The target is a Na+-translocating membrane potential-generating system MpsC domain-containing protein from Cyanophyceae.

Target sequence, possibly a single domain, whose residues carry no prefix below: MSDNSEINTYPTAGQLERTLAQNIKALYREWFGSQPSQVDCHLLGNKIVILVKDVITPIEQLLLTTESFDLLVQIREVIDQVIRPKLQQLVEEISQVEVIKCLYNTALEYSYVGAILLLANPPTIRPTSKLGQNKD

Starting antibody Fv, with heavy (H:) and light (L:) chains each numbered sequentially: VH: QVQLKQSGPGLVQPSQSLSITCTVSGFSLTDYLIHWVRQSPGKGLEWLGVISIDGDTGYNTPFTSRLSINKDNSKSQVFFKMNSLQSNDTAIYYCARTIYSVNRVFDYWGQGTLVTVSA VL: DILLTQSPVILSVSPGERVSFSCRASQSVNIGLHWYQQRTNGSPRLLIKYRNRLESGIPSRFSGSGSGTDFTLSINSVESEDIADYYCQQTQGQVLTFGAGTKLELK

Co-folded model of the target and the binder:
């Protein structure tokens, strides 16, 4: 580690969390043509907690309206099979640490996904400046 | 179409300063980091430093006393300045963009600026 | 700083052959190991990110493997356009470092 810790090239926890949230929104736009209304990402040591709101896609909304619940369950299973590994890939690339376990659950009645990704190591981050200002 | 275009002088006298401007297009400096890397026969590819989206800088240890990176987000420009050049600073200097706003993997590179420090 | 040692220095091959490039890190870089191609008079070009993830637009004949300290770039059937220098880069350390490169040339 360099003796110049104040001139540190690692991201802050906030920068990492914000980057994750932005890219998760983009992932939904790319695959489903719409994005969640809110994505919250929290780095907690060797874990990342992700909460995604308004995950119901337009086709799922149609299936709810027509009460086609068996098909809705099947469609959601396919969506989650696509999203879960891509979410893990984003977390690994942005944190630069392997994900060893992904706990993933969809609460469809709330249009919500919750995930906890257990990392092999804590990501390397820099502390936020004590002054909260840019240093020149 | 993402581009990084570099300008700046090619021939520099010893002990003078080097200034290179990297002008970016196809993306915003508020969303991506810009790093500087040089390539020389003696040391190969050598990372020099970075400017983050919020303007914080990080420099490789040998360069901390003579390297300054600044940017102007509204002009889409990043400014590289290195003082006190010597002959072993002869290299091709690159600016490069990261894939994410926090990572240090470079998906787009400038064309490079050959800098020759006369003997 | 994390030292990256690439071997061999030069690979001489015939078109169609399979080749492998080695990169060894002085300490673990987790998955933070990436590969670049540089053709004569060109800028580096990202090939493989995060040890084994092929960058968009890169031919499928390129692949990467490894973890921790030992990493390999492979070309399963070399084409003439693959003649270039190849560099590994790590992003785990505070100071980013590159290997010294391996030159791929035709016999």
């Amino acid at each position: 580690m360099s003796d110049n810790s104040e001139i540190n090239t690692y991201p802050t926890a906030g920068q990492l969390e914000r980057t994750l949230a932005q890219n998760i929104k983009a992932l939904y736009r790319e695959w489903f043509g719409s994005q969640p209304s809110q994505v919250d990402c929290h780095l907690l040591g060797n874990k990342i907690v992700i909460l995604v709101k308004d995950v119901i896609t337009p086709i799922e909304q149609l299936l709810l309206t027509t009460e086609s619940f068996d098909l809705l369950v099947q469609i959601r299973e396919v969506i989650d099979q696509v999203i879960r590994p891509k979410l893990q890939q984003l977390v690994e690339e942005i944190s630069q640490v392997e994900v060893i376990k992904c706990l993933y659950n969809t609460a469809l009645e709330y249009s919500y996904v919750g995930a906890i990704l257990l990392l092999a190591n804590p990501p390397t981050i820099r502390p936020t400046s004590k002054l909260g200002q840019n240093k020149d | 179409q993402v581009q990084l275009k570099q300008s700046g002088p090619g021939l520099v006298q010893p002990s003078q300063s080097l200034s290179i401007t990297c002008t970016v297009s196809g993306f915003s400096l508020t969303d991506y980091l810009i790093h500087w890397v040089r390539q020389s026969p003696g040391k190969g590819l050598e990372w020099l430093g970075v400017i983050s989206i919020d303007g914080d800088t990080g420099y490789n240890t040998p360069f901390t006393s003579r390297l300054s990176i600044n940017k102007d987000n509204s002009k889409s420009q990043v400014f590289f300045k290195m003082n006190s050049l010597q002959s072993n600073d002869t290299a091709i200097y690159y600016c490069a963009r990261t894939i994410y706003s926090v990572n240090r993997v470079f998906d787009y590179w400038g064309q490079g600026t050959l800098v020759t420090v006369s003997a | 700083d994390i030292l990256l040692t690439q071997s061999p220095v030069i690979l001489s091959v015939s078109p169609g052959e399979r080749v492998s490039f080695s990169c060894r890190a002085s300490q673990s870089v987790n998955i933070g190991l990436h590969w670049y191609q540089q053709r004569t008079n060109g800028s580096p070009r990202l090939l493989i990110k995060y040890r084994n993830r092929l960058e968009s637009g890169i031919p499928s004949r390129f692949s990467g493997s490894g973890s921790g300290t030992d990493f390999t770039l492979s070309i399963n059937s070399v084409e003439s356009e693959d003649i270039a220098d190849y560099y590994c880069q790590q992003t785990q350390g505070q100071v980013l470092t590159f290997g010294a490169g391996t030159k791929l040339e035709l016999k």

All structures and outcomes here come from computational prediction, not from measurements at the bench.

## Trial 1: H:Val102

H:Val102 in CDR-H3 rests against target Pro11, Gln15 and Thr19. What does H:p.Val102Ala do to the starting design?

The modelled interaction gets weaker. Alanine only grazes Glu93, and L:Gln94 loses its hydrogen bond to the Ile7 backbone. A methyl group is probably too small to fill valine's place. The starting design remains the running best.

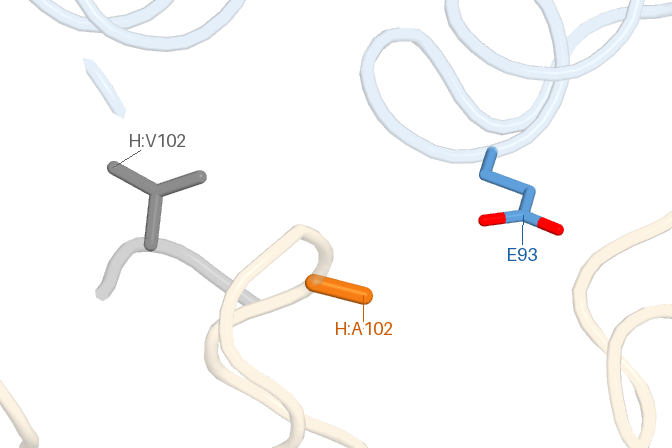
H:p.Val102Ala near Glu93, with the old binder overlaid on the new pose; close-ups show the old side chain gray, the new one orange and target residues blue. In every panel, a dashed line is a polar contact in that particular model; only those that persist from model to model count as bonds in the text.

## Trial 2: H:Val50

H:Val50 in CDR-H2 just reaches target Thr9. How does the larger ring of H:p.Val50Phe fare?

It is predicted to be tolerated, without displacing the running best. Both the phenylalanine and H:Arg104 now lean on Thr9. There seems to be room, but covering this small polar residue earns little.

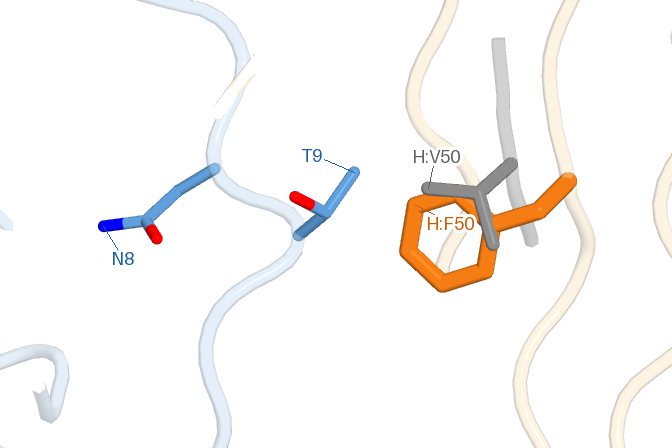
H:p.Val50Phe beside Asn8 and Thr9.

## Trial 3: H:Ile53

H:Ile53 in CDR-H2 has no lasting contact with the target. Does the polar substitution H:p.Ile53Asn matter?

The modelled interaction is about the same, so isoleucine stays. Asparagine finds no steady partner either, suggesting that this position lies outside the working interface.

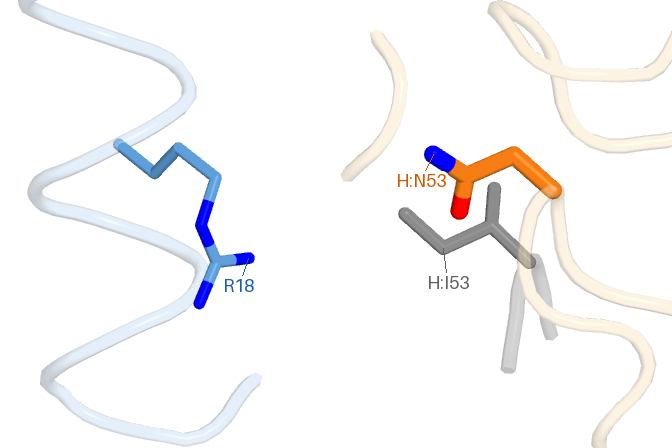
H:p.Ile53Asn with target Arg18.

## Trial 4: L:Tyr50

L:Tyr50 in CDR-L2 lies against target Glu93 and hydrogen-bonds to its backbone. What follows from L:p.Tyr50Asn?

The substitution is predicted to be tolerated, though it is not kept. Asparagine hydrogen-bonds to Gln96, while L:Lys49 gains packing and a salt bridge with Glu93. L:Arg53 loses its Glu93 salt bridge and its bond to the Gln89 backbone, and L:Thr91 loses its backbone bond to Gln96. Gains and losses may roughly cancel in this design.

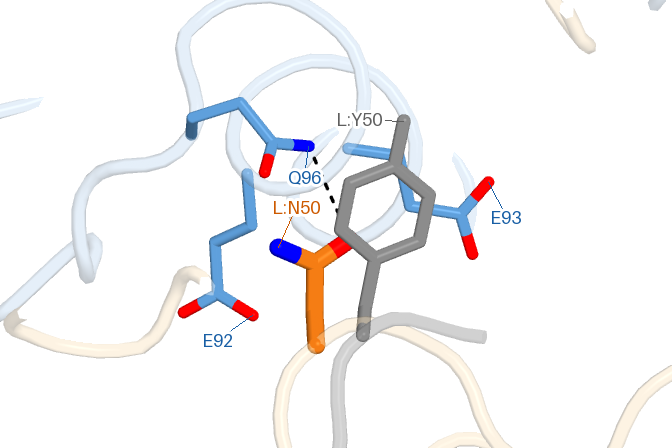
L:p.Tyr50Asn among Glu92, Glu93 and Gln96.

## Trial 5: H:Asp54

H:Asp54 in CDR-H2 brushes target Gln15 and Asn134. What comes of lengthening it with H:p.Asp54Glu?

No real change is predicted, and the running best stands. Glutamate still only skims Gln15, so the extra reach apparently brings the charge to no useful partner.

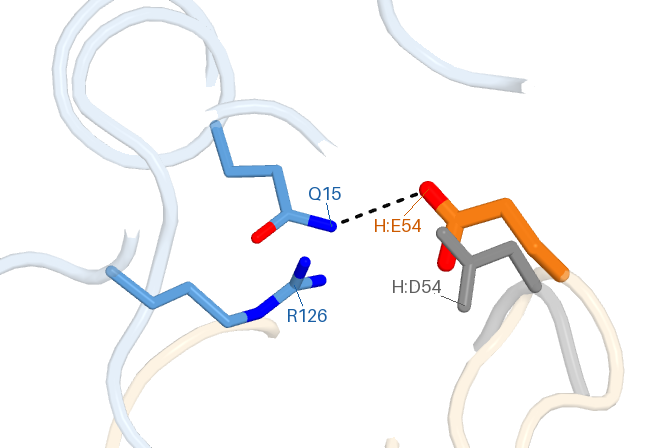
H:p.Asp54Glu with Gln15 and Arg126.

## Trial 6: H:Asn103

H:Asn103 in CDR-H3 makes glancing contact with target Glu93. How does the complex respond to H:p.Asn103Arg?

The modelled interaction gets stronger, and this becomes the running best. In a shifted pose, arginine hydrogen-bonds to the backbones of Ile94 and Ser95 and lies along Gln96. H:Val102 reaches Leu16, L:Lys49 forms a salt bridge with Glu93, and L:Gln92 trades its bond to Tyr10 for one to Gln96. H:Trp47 and H:Arg104 lose contacts with Thr9.

Free carbonyls at the end of a helix suit a positively charged hydrogen-bond donor, which may explain the gain.

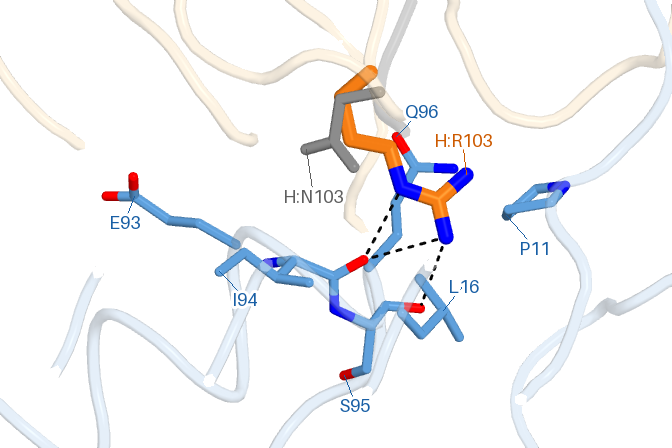
H:p.Asn103Arg with Glu93, Ile94, Ser95 and Gln96.

## Trial 7: H:Gly58

H:Gly58 in CDR-H2 sits at the fringe of target Ile7. What happens when H:p.Gly58Leu adds a branched side chain?

This is predicted to be very damaging and is dropped. Leucine presses against Glu6 and Ile7, and the pose moves. Despite new contacts elsewhere, H:Tyr100 loses its hold on Asn23 and Glu93. Bulk at this edge probably levers the binder off more valuable contacts.

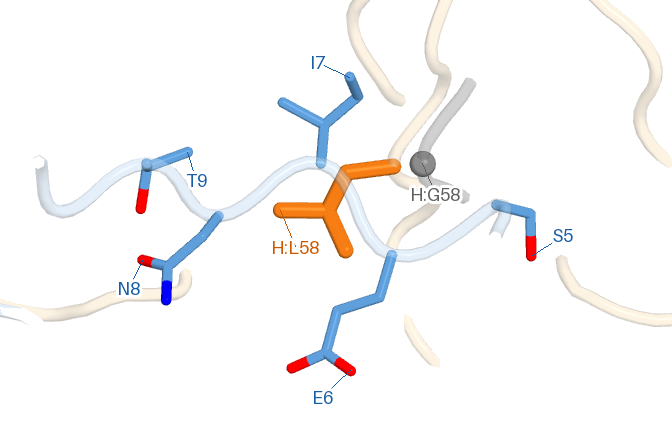
H:p.Gly58Leu near Glu6 and Ile7, with the old binder overlaid on the new pose.

## Trial 8: H:Tyr100

H:Tyr100 in CDR-H3 nestles among target Thr19, Asn23, Leu90, Glu93 and Ile94, and hydrogen-bonds to Glu93. What is the effect of H:p.Tyr100Trp?

The modelled interaction gets much weaker, so tyrosine stays. Tryptophan merely brushes Gln22 and Asn23, while the H:Val102 contact with Leu16 and the L:Lys49 salt bridge disappear. The site between the helices seems to fit tyrosine's ring and hydroxyl, which the wider indole cannot mimic.

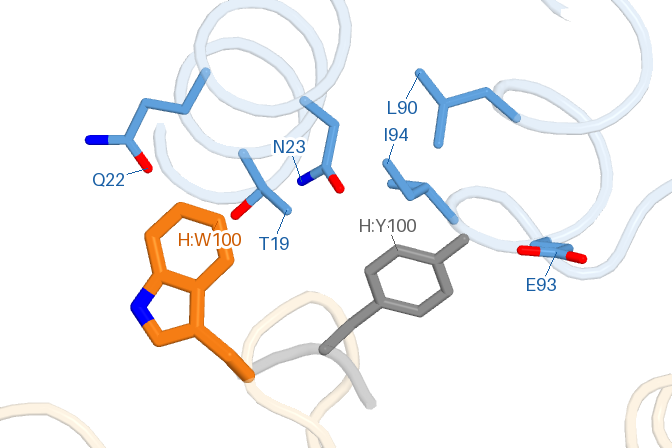
H:p.Tyr100Trp with Thr19, Gln22, Asn23, Leu90, Glu93 and Ile94.

## Trial 9: L:Tyr50

L:Tyr50 still meets both the body and the backbone of target Glu93. How does a positive charge fare here, through L:p.Tyr50Arg?

It is expected to hurt badly and is not carried forward. The prediction settles on no reliable pose, leaving no contacts to explain the result. Nearby acidic residues are evidently no guarantee that arginine can replace the ring.

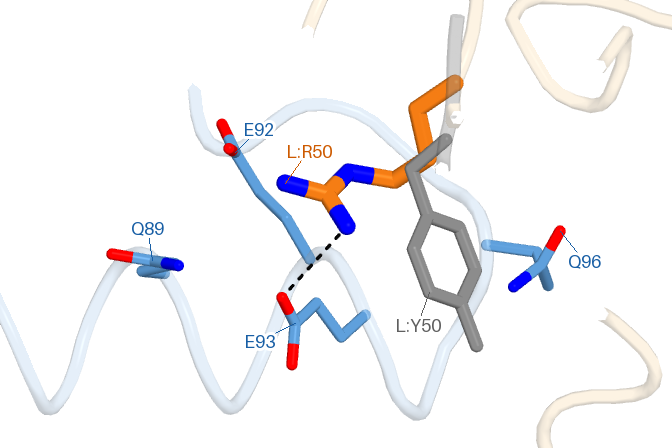
L:p.Tyr50Arg with Gln89, Glu92, Glu93 and Gln96.

## Trial 10: H:Tyr100

H:Tyr100 bridges the target helices bearing Thr19 and Glu93. What does the smaller, aliphatic H:p.Tyr100Leu bring?

A large loss is predicted, leaving the running best unchanged. Leucine scarcely reaches Asn23, and the pose shifts. H:Val102 leaves Gln15 and Leu16, and H:Arg103 loses its bond to Ile94. Taken with tryptophan, this suggests that hydrophobicity cannot stand in for tyrosine's shape and hydroxyl.

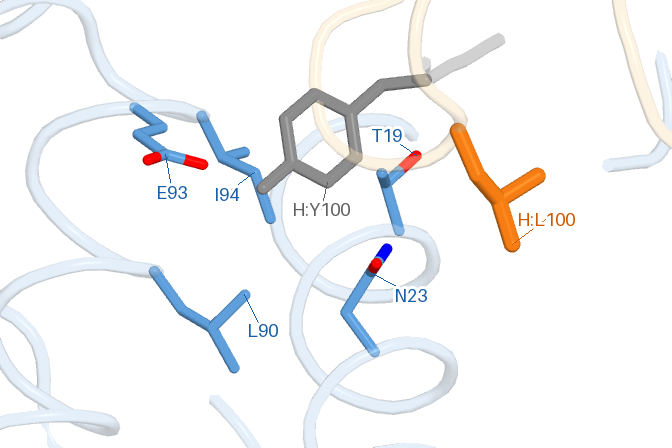
H:p.Tyr100Leu with Thr19, Asn23, Leu90, Glu93 and Ile94.

## Trial 11: H:Ser101

In the running best, H:Ser101 of CDR-H3 touches target Thr19 only lightly. What results from H:p.Ser101Gly?

The substitution is predicted to be severely damaging, and serine is retained. Glycine makes no steady contact, and the pose changes: H:Tyr100 loses Thr19, H:Val102 loses Leu16, and H:Arg103 loses its bond to Ser95. Glycine's flexibility may unsettle the loop that positions these neighbours.

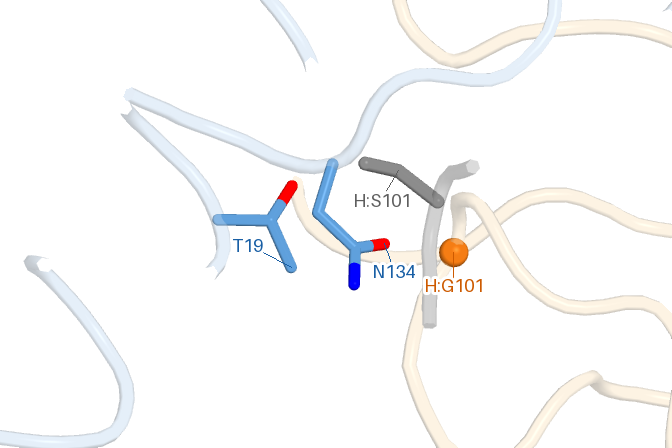
H:p.Ser101Gly with Thr19 and Asn134.

## Trial 12: H:Arg103

H:Arg103 hydrogen-bonds to the target backbone at Ile94 and Ser95 and rests on Gln96. Where does H:p.Arg103Pro lead?

It is predicted to be advantageous and gives a new running best. Proline sits against Thr9, as H:Trp47 does once more, though L:Gln92 loses its bond to Gln96. H:Arg104 takes over the Ile94 backbone bond and the packing on Gln96.

Proline may fix the loop in a shape that lets its neighbour do this job. Both gains at position 103 thus place an arginine at the helix end.

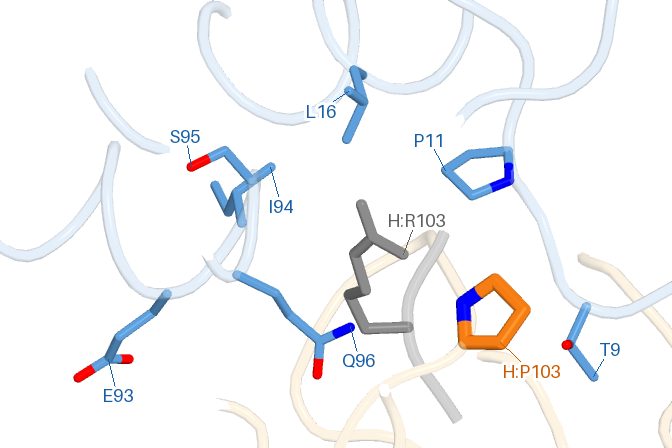
H:p.Arg103Pro with Thr9, Ile94, Ser95 and Gln96.

## Trial 13: H:Asp56

H:Asp56 in CDR-H2 has no persistent partner on the target. What does H:p.Asp56Glu change?

The modelled interaction holds about level, and the substitution is not adopted. Glutamate does gain a hydrogen bond to Asn8 and a salt bridge with Arg126. Such peripheral pairings may barely repay the cost of shedding water and ordering flexible side chains.

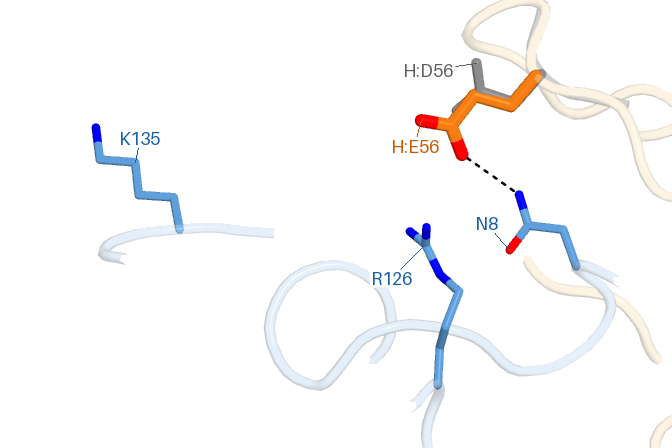
H:p.Asp56Glu with Asn8, Arg126 and Lys135.

## Trial 14: L:Tyr50

L:Tyr50 keeps its packing and backbone bond with target Glu93. How does L:p.Tyr50Asn fare now that H:Pro103 is present?

This time it is expected to hurt greatly, and tyrosine stays. Asparagine again bonds to Gln96, and L:Thr91 again loses its backbone bond there. L:Lys49 settles against Glu93, while L:Arg53 shifts its packing from Glu93 to Gln89.

Unlike in trial 4, no new salt bridge appears, but the contacts do not fully explain the difference. Tolerance in one background need not carry over to another.

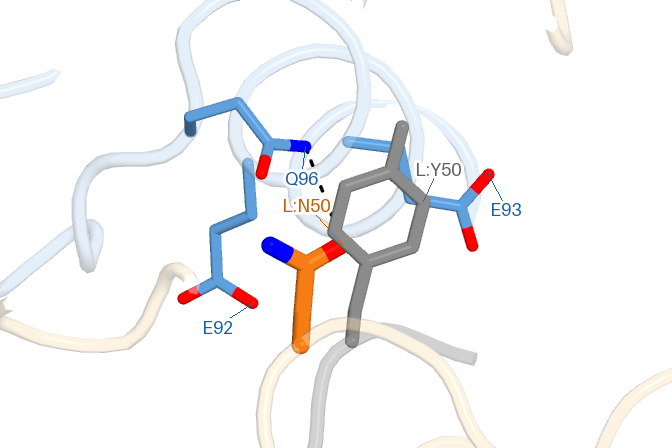
L:p.Tyr50Asn with Glu92, Glu93 and Gln96.

## Trial 15: L:Tyr50

L:Tyr50 and H:Tyr100 both hold target Glu93. What happens when L:p.Tyr50Ala trims the light-chain residue to a methyl group?

The modelled interaction gets far weaker, and the running best is kept. Alanine has no stable contact, and H:Tyr100 loses Glu93 and Ile94. New contacts from H:Arg104 to Thr9 and Tyr10, and from L:His34 to Gln96, do not compensate. In this background, the light-chain ring may help keep H:Tyr100 seated.

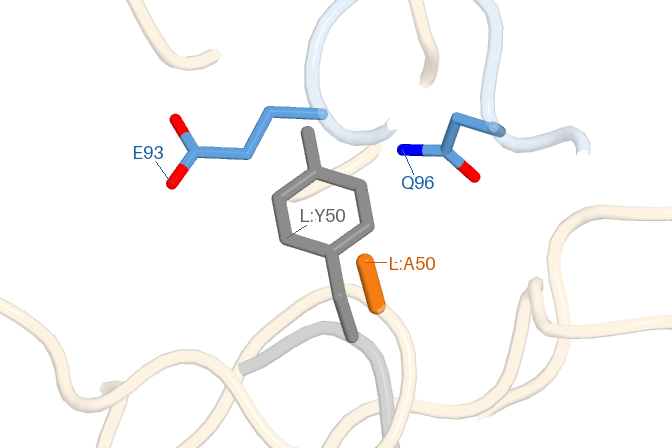
L:p.Tyr50Ala with Glu93 and Gln96.

## Trial 16: H:Gly58

H:Gly58 lies just within reach of target Ile7 and Asn8. How is H:p.Gly58Ala received?

It is predicted to be tolerated, with no clear gain, so glycine remains. Alanine fits against Ile7. There appears to be space for a methyl group, though not for leucine.

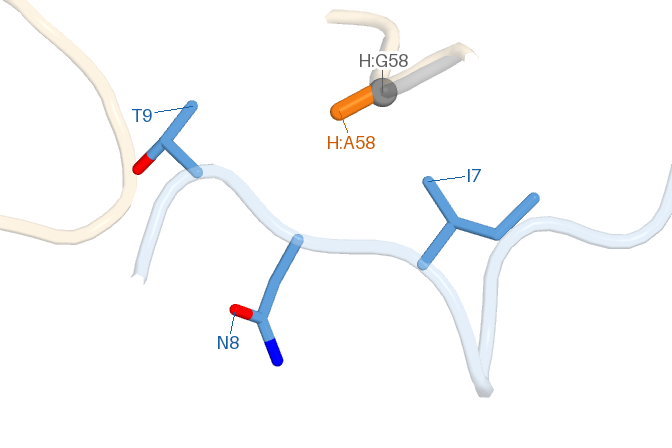
H:p.Gly58Ala with Ile7, Asn8 and Thr9.

## The resulting design

The overall best comes from trial 12 and differs from the start only by H:p.Asn103Pro, reached by way of arginine. It is predicted to be far better than the starting design, with a confidently modelled interface.

Its sequences are: VH: QVQLKQSGPGLVQPSQSLSITCTVSGFSLTDYLIHWVRQSPGKGLEWLGVISIDGDTGYNTPFTSRLSINKDNSKSQVFFKMNSLQSNDTAIYYCARTIYSVPRVFDYWGQGTLVTVSA VL: DILLTQSPVILSVSPGERVSFSCRASQSVNIGLHWYQQRTNGSPRLLIKYRNRLESGIPSRFSGSGSGTDFTLSINSVESEDIADYYCQQTQGQVLTFGAGTKLELK

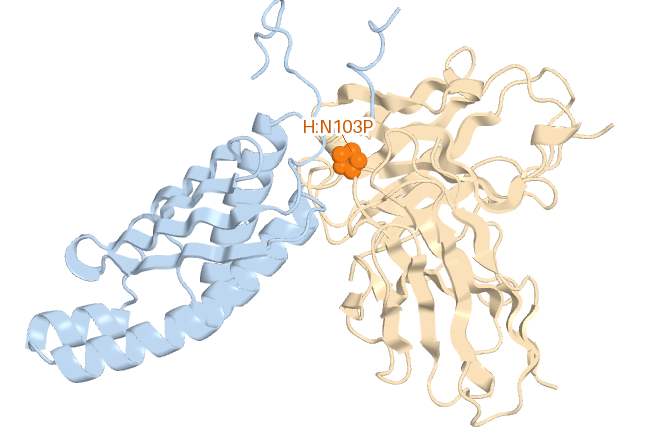
The whole final complex, with the target pale blue, the binder pale orange and the changed side chain as orange spheres.

## What this target wants

The predictions favor tyrosine at H:100, between the target helices, and at L:50, with both holding Glu93. In CDR-H3 they favor serine over glycine at H:101, valine over alanine at H:102 against Pro11 and Gln15, and proline at H:103, which leaves H:Arg104 bonding to the Ile94 backbone.

Other modelled contacts were never tested by substitution. L:Arg53 supplies positive charge to Glu92 and Glu93, L:Ile31 offers a nonpolar surface around Val97, and L:Thr91 hydrogen-bonds to Gln96. H:Trp47 and L:Gln94 hold the target loop around Thr9.

The predictions argue against replacing either tyrosine in the final design, shrinking H:101 or H:102, or adding bulk at H:58. Extra contacts from CDR-H2, even a salt bridge, bring no clear predicted benefit.